Side-chain changes in a minibinder against a cysteine proteinase inhibitor from Dioscorea zingiberensis

A lone tryptophan, on a loop near the end of the target's chain, borders a site otherwise built largely from nonpolar residues on β-strands. The target is a cysteine proteinase inhibitor from Dioscorea zingiberensis, possibly one domain of it, and the binder has 67 residues. All structures and outcomes here come from a computational model and are plausible predictions that no experiment has checked.

Target sequence: MRVQNAHLVFIDVVKVTILPEVEGVIYYITLKASNFGVEQLYEAKVWVKDSTDYIELLDFHHVVDVLKDVETDKEKAHSNLVYFAKFAVKEYNREKNVDLVFVKVVDGRTEPVLDGKLYYITLEASNLGVVRSCEAIVWVKSSNIWPWLELVDFKPLLFSTPADK

Starting binder: SKMTKKELIKALKRIVKHLKEKAKKSPSPMRNAAINLLEQLLEHLEKSDDDDDIEIEIDESAFKKAQ

Predicted structure:
């Protein structure tokens, strides 16, 4: 199983540009991809030397399109919420050394920020078979600053009053 | 000048193979993300028909800037 620090899903290749250099070529590969359901352009810059054994990734980043306003349909938006909610539970488990199990998304909204979006997610997760409501805030960055996805906050809403009502 | 889809596939196979080898020795989140996306591109190109619109360009504006 591969450890994933990002969830890039290829959509399309937009452009491949080759820049000749003294010792080889630089490939600029522009791709459209989604990262945790957020569609952006990505550019990989790869130097390939003539002598064959030297290849170097010089840069990889997403390209911010500040003038583009993309409307997403409701089902795609929900799938994004589910994906970010699963990330939030996984990250919380790792940070707190616990083992919550994602159940479902209850509700979500987004807020634009300078670098991407904040996803405010109400979700349900179980702990030892007991389902709890949780609120999570996930920052999905527009910039090429790693990590591209951060858990900003996670609150289990009730650490159970023991009332089994 | 133009690069064919077959030439791009060949180049990408070589690039991905080499970057994966580097990632084993010197892991980087940026490199891992790039490898992941380039692998998906490679899979797409290998499965798609030859009639995909992929244009490969030489960027002459970089030569002008260097003068």
């Amino acid at each position: 199983m591969r450890v994933q620090n990002a969830h890039l899903v290829f959509i399309d290749v937009v452009k491949v540009t080759i820049l000749p250099e003294v010792e080889g070529v630089i490939y600029y590969i522009t791709l459209k991809a989604s990262n945790f359901g957020v569609e952006q352009l990505y550019e990989a810059k790869v130097w390939v030397k003539d002598s064959t054994d030297y290849i170097e990734l010089l840069d990889f980043h997403h390209v911010v399109d500040v003038l583009k306003d993309v409307e997403t349909d409701k089902e795609k938006a929900h799938s994004n919420l589910v994906y970010f909610a699963k990330f939030a539970v996984k990250e919380y488990n790792r940070e707190k050394n616990v083992d919550l199990v994602f159940v479902k998304v209850v509700d979500g909204r987004t807020e634009p920020v300078l670098d991407g979006k904040l996803y405010y997610i109400t979700l349900e997760a179980s702990n030892l078979g007991v389902v709890r409501s949780c609120e999570a805030i996930v920052w999905v960055k527009s910039s090429n600053i790693w990590p591209w996805l951060e858990l900003v906050d996670f609150k289990p809403l009730l650490f159970s009053t023991p009332a089994d009502k | 000048s133009k690069m064919t889809k077959k030439e791009l596939i060949k180049a990408l196979k070589r690039i991905v193979k080499h970057l994966k080898e580097k990632a084993k020795k010197s892991p980087s989140p940026m490199r891992n993300a790039a490898i992941n996306l380039l692998e998906q591109l490679l899979e797409h190109l290998e499965k798609s028909d030859d009639d995909d619109d992929i244009e490969i360009e030489i960027d002459e504006s970089a030569f002008k800037k260097a003068q």

Initially, the binder's first helix lies against target Val16, Tyr27 and Ile55. Its second helix runs from target Trp146 across Leu57 and Phe60 to Phe10, and a short binder strand pairs with the backbone of target Val16 and Ile18. Each variant is made from and compared with the reference, the best design so far, and its mutations carry forward only if it ranks higher.

(1) Changing binder alanine 34 to valine leaves the rank about the same. Valine, in the second helix, rests on target Leu57 and Phe60 just as alanine does, while binder Leu19 and Arg31 lose touch with target Leu57. The extra bulk seems to fit at some cost to its neighbours, and alanine stays.

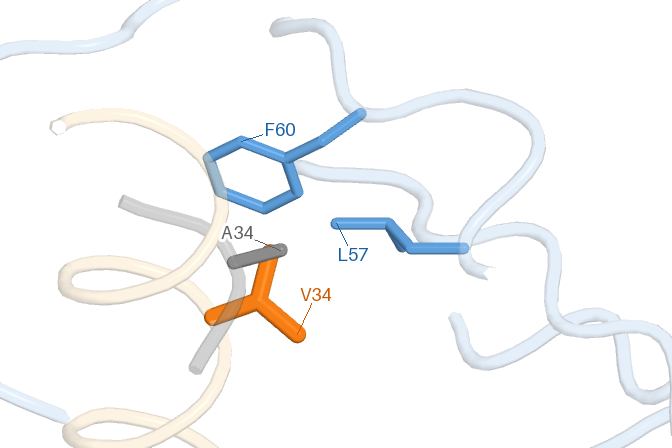
Alanine 34 to valine beside target Leu57 and Phe60, with the old side chain gray, the new one orange and target residues blue. Here and below, any dashes link polar atoms that lie close in one sampled model; only those that persist from model to model count as bonds in the text.

(2) With binder leucine 41 to arginine, the variant ranks far lower. Leucine sits in the second helix against target Phe10, Val13 and Leu31, whereas the arginine variant cannot be placed reliably on the target. The likely cause is the cost of burying a charge among these nonpolar side chains.

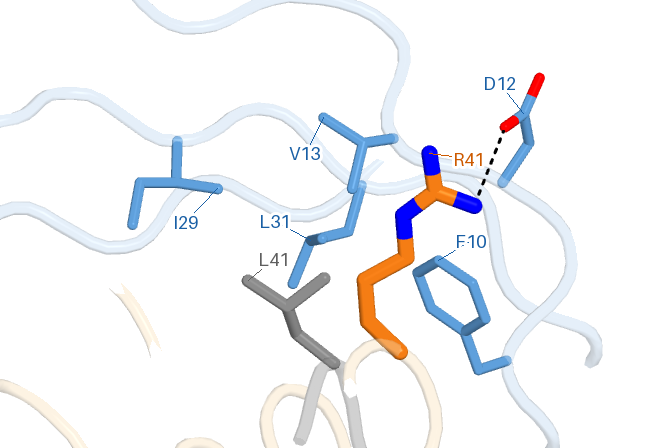
Leucine 41 to arginine, with target Phe10, Asp12, Val13, Ile29 and Leu31.

(3) Binder alanine 33 to arginine and glutamate 57 to serine together rank lower. In the second helix, arginine keeps alanine's contact with target Phe60 and reaches Asn5 and Leu8, but binder Pro29 leaves target Trp146. On the binder's strand, serine preserves the backbone pairing and gives up glutamate's salt bridge to target Lys15. Either mutation could be responsible.

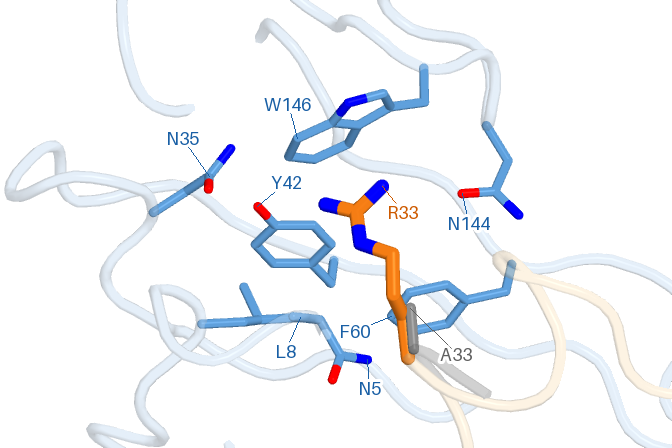
Alanine 33 to arginine, with target residues including Asn5, Leu8, Phe60 and Trp146.

(4) The pair of binder arginine 31 to leucine and glutamate 60 to aspartate ranks higher and becomes the reference. Leucine, in the second helix, takes over arginine's contact with target Leu57, plausibly a better match for that nonpolar partner. The loop aspartate grazes target Pro20, where glutamate has no stable contact, and binder Arg14 gains a salt bridge to target Asp53. The improvement cannot be assigned to either mutation alone.

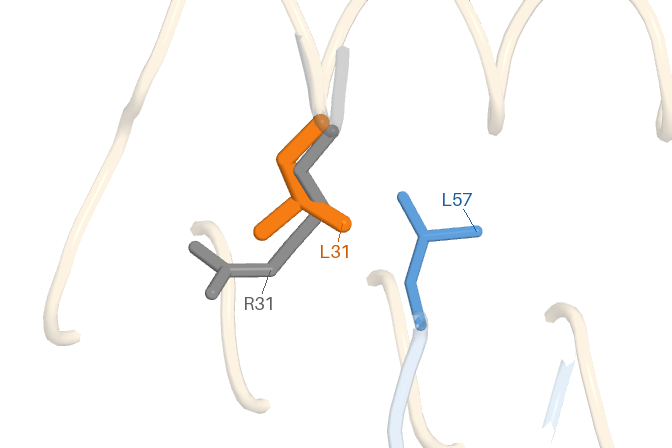
Arginine 31 to leucine, next to target Leu57.

(5) Binder leucine 8 to phenylalanine ranks higher and is carried forward. From the first helix, leucine reaches only target Val16, while phenylalanine also meets Tyr27 and Ile29. The broad ring probably fills nonpolar space that leucine leaves open. Binder Ile58 also settles against target Ile18.

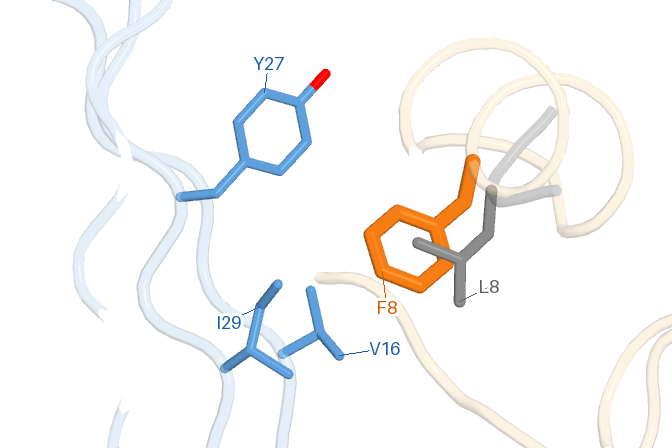
Leucine 8 to phenylalanine, with target Val16, Tyr27 and Ile29.

(6) The rank is essentially unchanged by binder leucine 31 to tryptophan. Both side chains touch target Leu57 and nothing else. The position appears to have room for a large ring but no further surface to offer it, and leucine is retained.

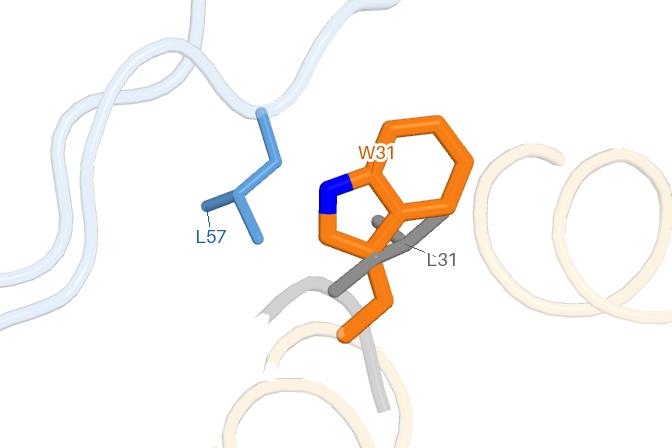
Leucine 31 to tryptophan, next to target Leu57.

(7) Mutating binder leucine 19 to histidine gives a far lower rank. Leucine, in the first helix, lies on target Leu57. Histidine keeps that contact, hydrogen bonds to the same residue's backbone and extends to target Ile55 and Glu56, while binder Leu31 loses its contact with target Leu57. A polar ring may disturb this cluster of leucines more than its hydrogen bond can repay.

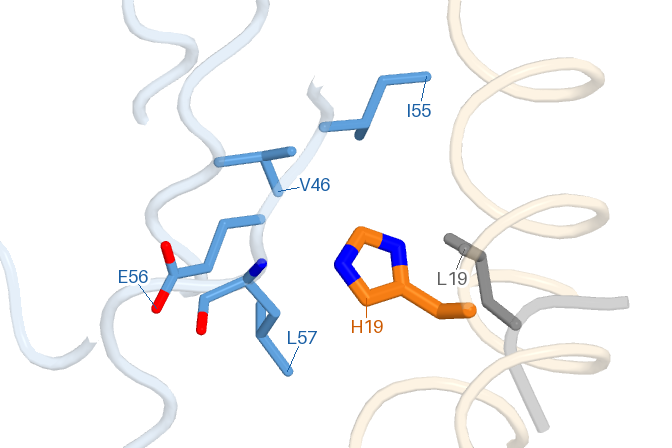
Leucine 19 to histidine, with target Val46, Ile55, Glu56 and Leu57.

(8) Binder leucine 41 to phenylalanine ranks level with the reference. The ring retains target Phe10, Val13 and Leu31 and adds Val16 and Ile29. This patch seems to accept a larger side chain that is nonpolar, although the wider contact brings no evident benefit. Leucine stays.

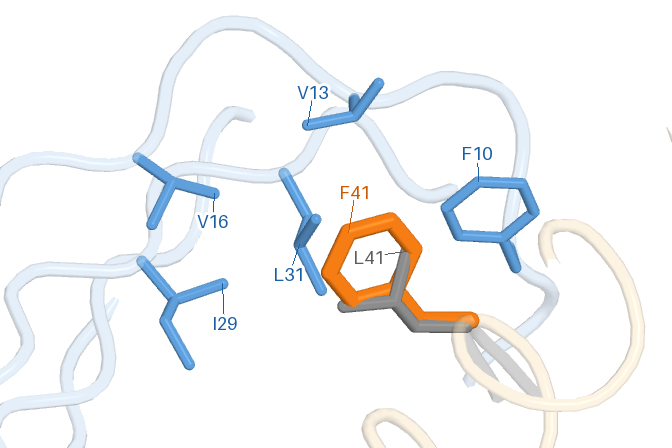
Leucine 41 to phenylalanine, with target Phe10, Val13, Val16, Ile29 and Leu31.

(9) Binder lysine 22 to proline makes little difference to the rank. Lysine's hydrogen bond from the first helix to the backbone of target Ile55 disappears, and proline makes no lasting contact. Binder Leu19 now touches target Ile55 and Glu56, and binder Arg14 bonds to the backbone of target Thr52. The lysine's bond may be dispensable, or these gains may offset its loss.

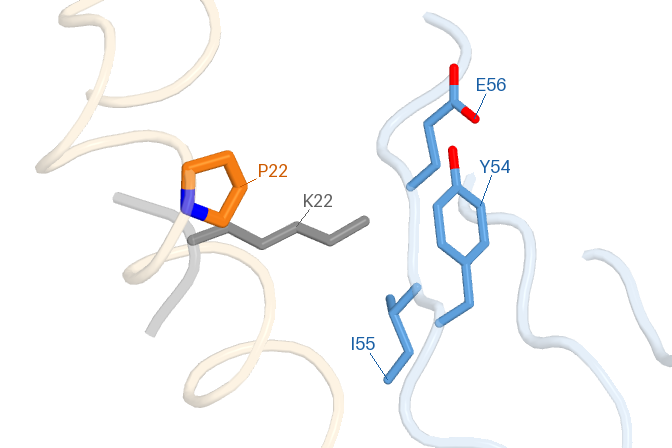
Lysine 22 to proline, with target Tyr54, Ile55 and Glu56.

(10) A lower rank follows binder phenylalanine 8 to methionine. Methionine still meets target Val16 and Tyr27 but falls short of Ile29, as the original leucine does. This suggests that a broad, rigid ring covers the patch better than either aliphatic side chain.

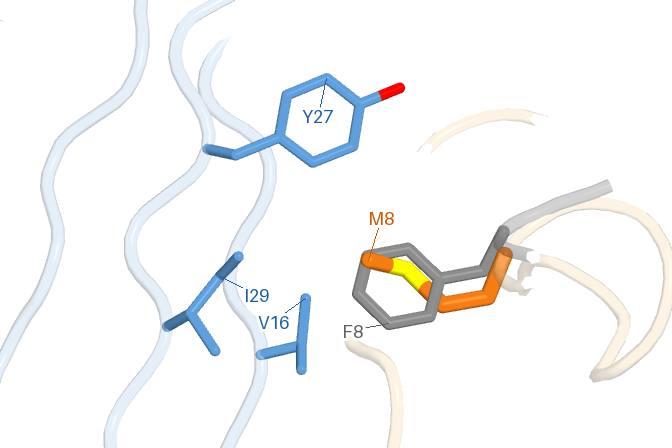
Phenylalanine 8 to methionine, with target Val16, Tyr27 and Ile29.

(11) With binder histidine 18 to tyrosine, the rank holds about steady. Histidine leans from the first helix onto target Ile55, and tyrosine spreads further to Asp53 and Tyr54. These added contacts may be too exposed to solvent to matter, and histidine remains.

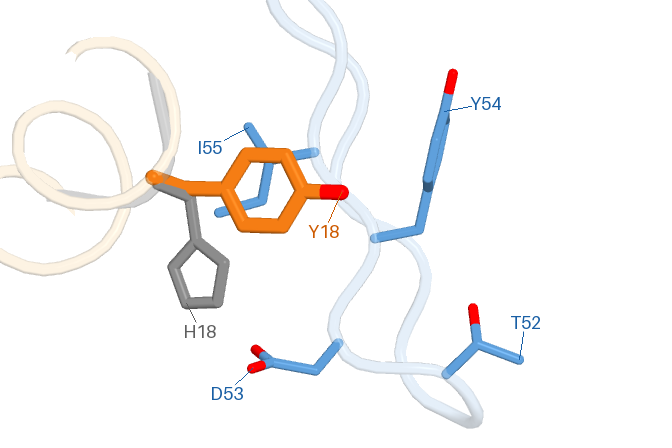
Histidine 18 to tyrosine, with target Thr52, Asp53, Tyr54 and Ile55.

(12) The variant combining binder alanine 33 to arginine with leucine 41 to tyrosine ranks lower. Arginine stays on target Phe60 and hydrogen bonds to Tyr42. Tyrosine keeps leucine's partners and adds target Ile29, but brings a hydroxyl to a nonpolar patch. Arg33 has now appeared in two lower-ranking pairs, which casts suspicion on it without isolating its effect.

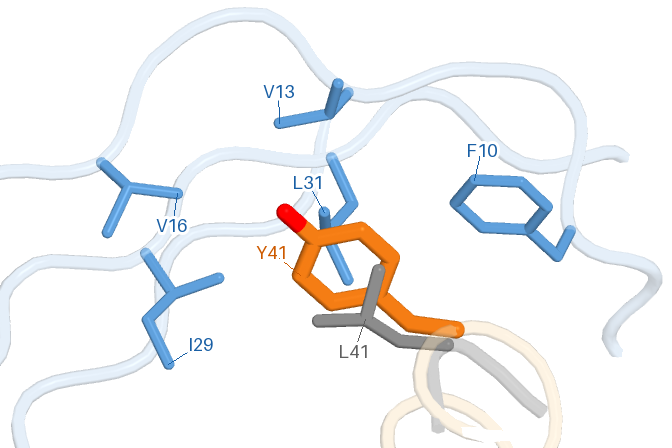
Leucine 41 to tyrosine, with target Phe10, Val13, Val16, Ile29 and Leu31.

(13) Binder alanine 11 to leucine ranks lower. Both residues touch target Tyr27 from the first helix, but with leucine present, binder Phe8 loses target Tyr27 and Ile29, and binder Met3 loses target Ile18. The larger side chain probably props this end of the helix away from the sheet.

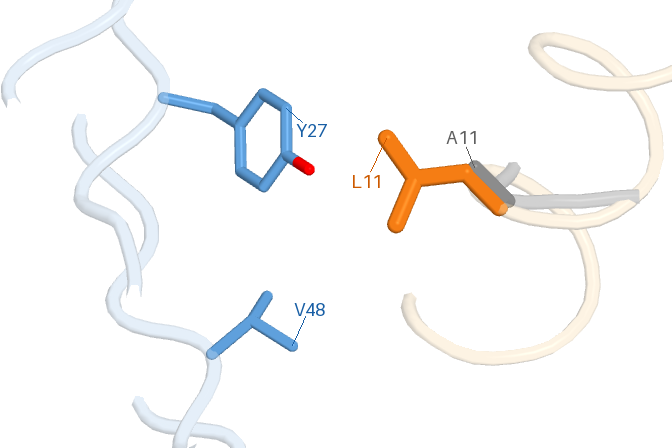
Alanine 11 to leucine near target Tyr27 and Val48, with the old binder superimposed on the new pose.

(14) Binder lysine 22 to tryptophan, together with phenylalanine 63 to tyrosine, ranks about the same. Tryptophan exchanges the hydrogen bond to target Ile55 for contact with Tyr54 and Glu56. In the third helix, the ring at position 63 shifts from target Pro20 to Glu21. Both positions look permissive, though opposing effects could cancel, and neither mutation is kept.

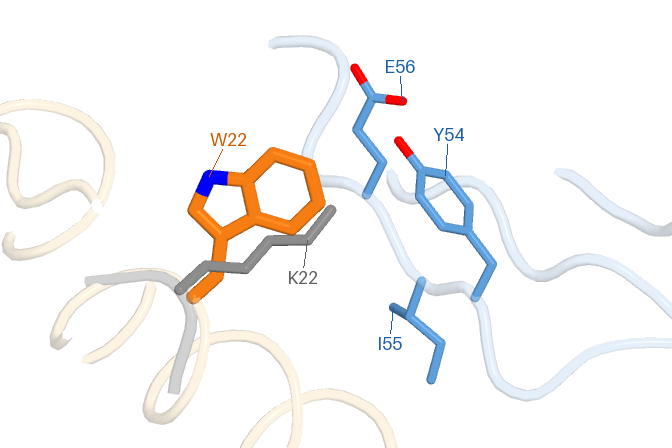
Lysine 22 to tryptophan, with target Tyr54, Ile55 and Glu56.

(15) Replacing binder leucine 37 with tyrosine lowers the rank. Leucine nestles from the second helix among target Phe10, Leu31, Ala33, Tyr42 and Phe60. Tyrosine hydrogen bonds to the backbone of target Ile29, Leu31 and Tyr42 but leaves Phe10 and Ala33, and binder Leu41 parts from target Phe10 and Val13. The longer side chain seems to gain its bonds at the expense of the surrounding nonpolar fit.

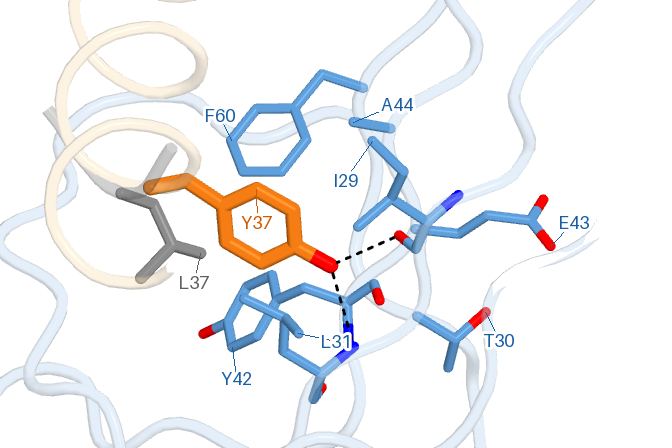
Leucine 37 to tyrosine near target Ile29, Leu31, Tyr42, Ala44 and Phe60, with the old binder superimposed on the new pose.

(16) Binder alanine 34 to isoleucine ranks far lower. Isoleucine adds target Ala44 to alanine's partners, Leu57 and Phe60, while binder Leu19 and Leu31 both separate from target Leu57. Valine causes similar losses with no drop in rank, so the contacts do not fully explain the result. Isoleucine may simply exceed the available space.

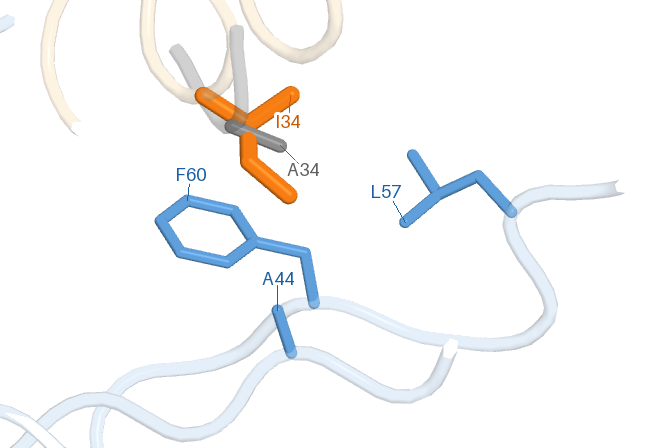
Alanine 34 to isoleucine, with target Ala44, Leu57 and Phe60.

(17) For binder leucine 38 to proline, the rank is far lower. Leucine only brushes target Ile29 and Leu31, yet the proline variant has no dependable modelled position on the target. Proline lacks the backbone NH that a helix needs, so it probably distorts the second helix right beside binder Leu37.

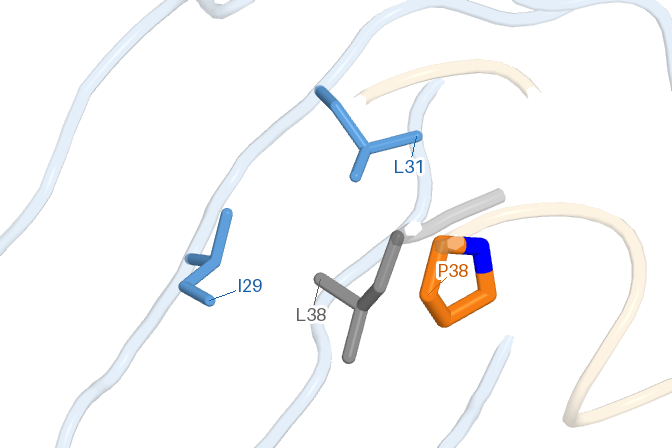
Leucine 38 to proline, with target Ile29 and Leu31.

(18) Binder alanine 34 to glutamate ranks far lower. Glutamate still lies on target Leu57 and Phe60, but along the same helix binder Met30 loses target Phe60, binder Leu31 loses target Leu57 and binder Leu37 loses target Tyr42. Both its length and its charge are likely to be unwelcome in a tight, nonpolar space.

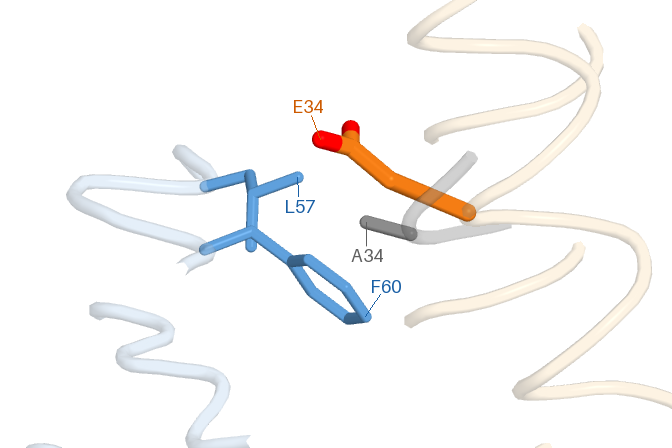
Alanine 34 to glutamate, with target Leu57 and Phe60.

(19) The variant with binder asparagine 32 to aspartate ranks higher and becomes the reference. Asparagine, in the second helix, has no consistent target contact, and aspartate only skims target Gln4, while binder Pro29 gains target Asn5. These small changes do not clearly explain the gain. A negative charge near the start of a helix can stabilize it, which may contribute.

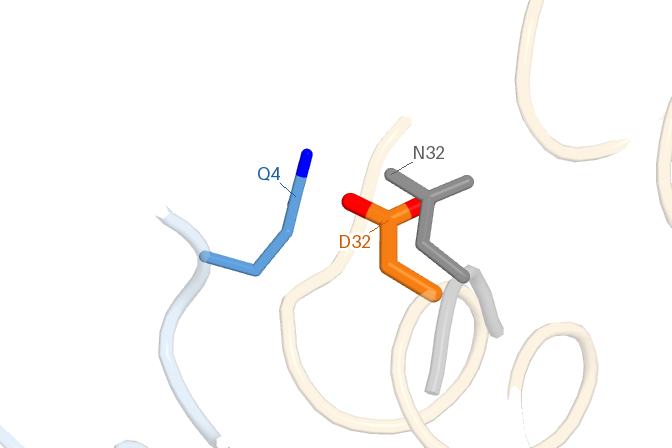
Asparagine 32 to aspartate, near target Gln4.

The best design overall is variant 19, which carries leucine 8 to phenylalanine, arginine 31 to leucine, asparagine 32 to aspartate and glutamate 60 to aspartate. It ranks far higher than the starting binder, and its interface is predicted with confidence.

Final binder: SKMTKKEFIKALKRIVKHLKEKAKKSPSPMLDAAINLLEQLLEHLEKSDDDDDIEIEIDDSAFKKAQ

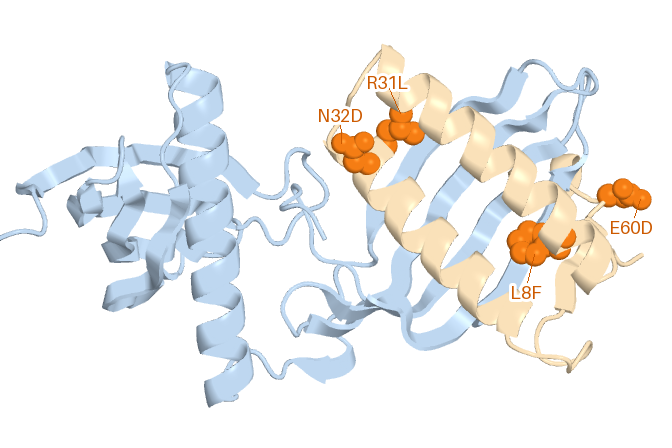
The final complex, with the target pale blue, the binder pale orange and side chains that differ from the start as orange spheres.

Against this target, the predictions favor nonpolar side chains sized closely to each part of the sheet. On the first helix, binder position 8 does best with phenylalanine across target Val16, Tyr27 and Ile29, position 11 with a small alanine at target Tyr27, and position 19 with leucine on target Leu57. On the second, position 34 needs alanine or at most valine against target Leu57 and Phe60, position 37 prefers leucine to tyrosine, and position 41 takes leucine or phenylalanine beside target Phe10. Position 31 accepts leucine or tryptophan, and aspartate is favored at 32. Binder Ile15 on target Tyr27, Val46, Val48 and Ile55, the hydrogen bonds from binder Gln40 to the target backbone, and the strand pairing with target Val16 and Ile18 all appear in both the starting and final models, though their importance is untested.

The predictions disfavor charge at binder positions 34 and 41, histidine at 19, excess bulk at 11, 34 and 37, proline at 38 and possibly arginine at 33. Larger rings at 18 and 22 bring no evident gain, and added hydrogen bonds do not appear to compensate for disturbing the nonpolar core.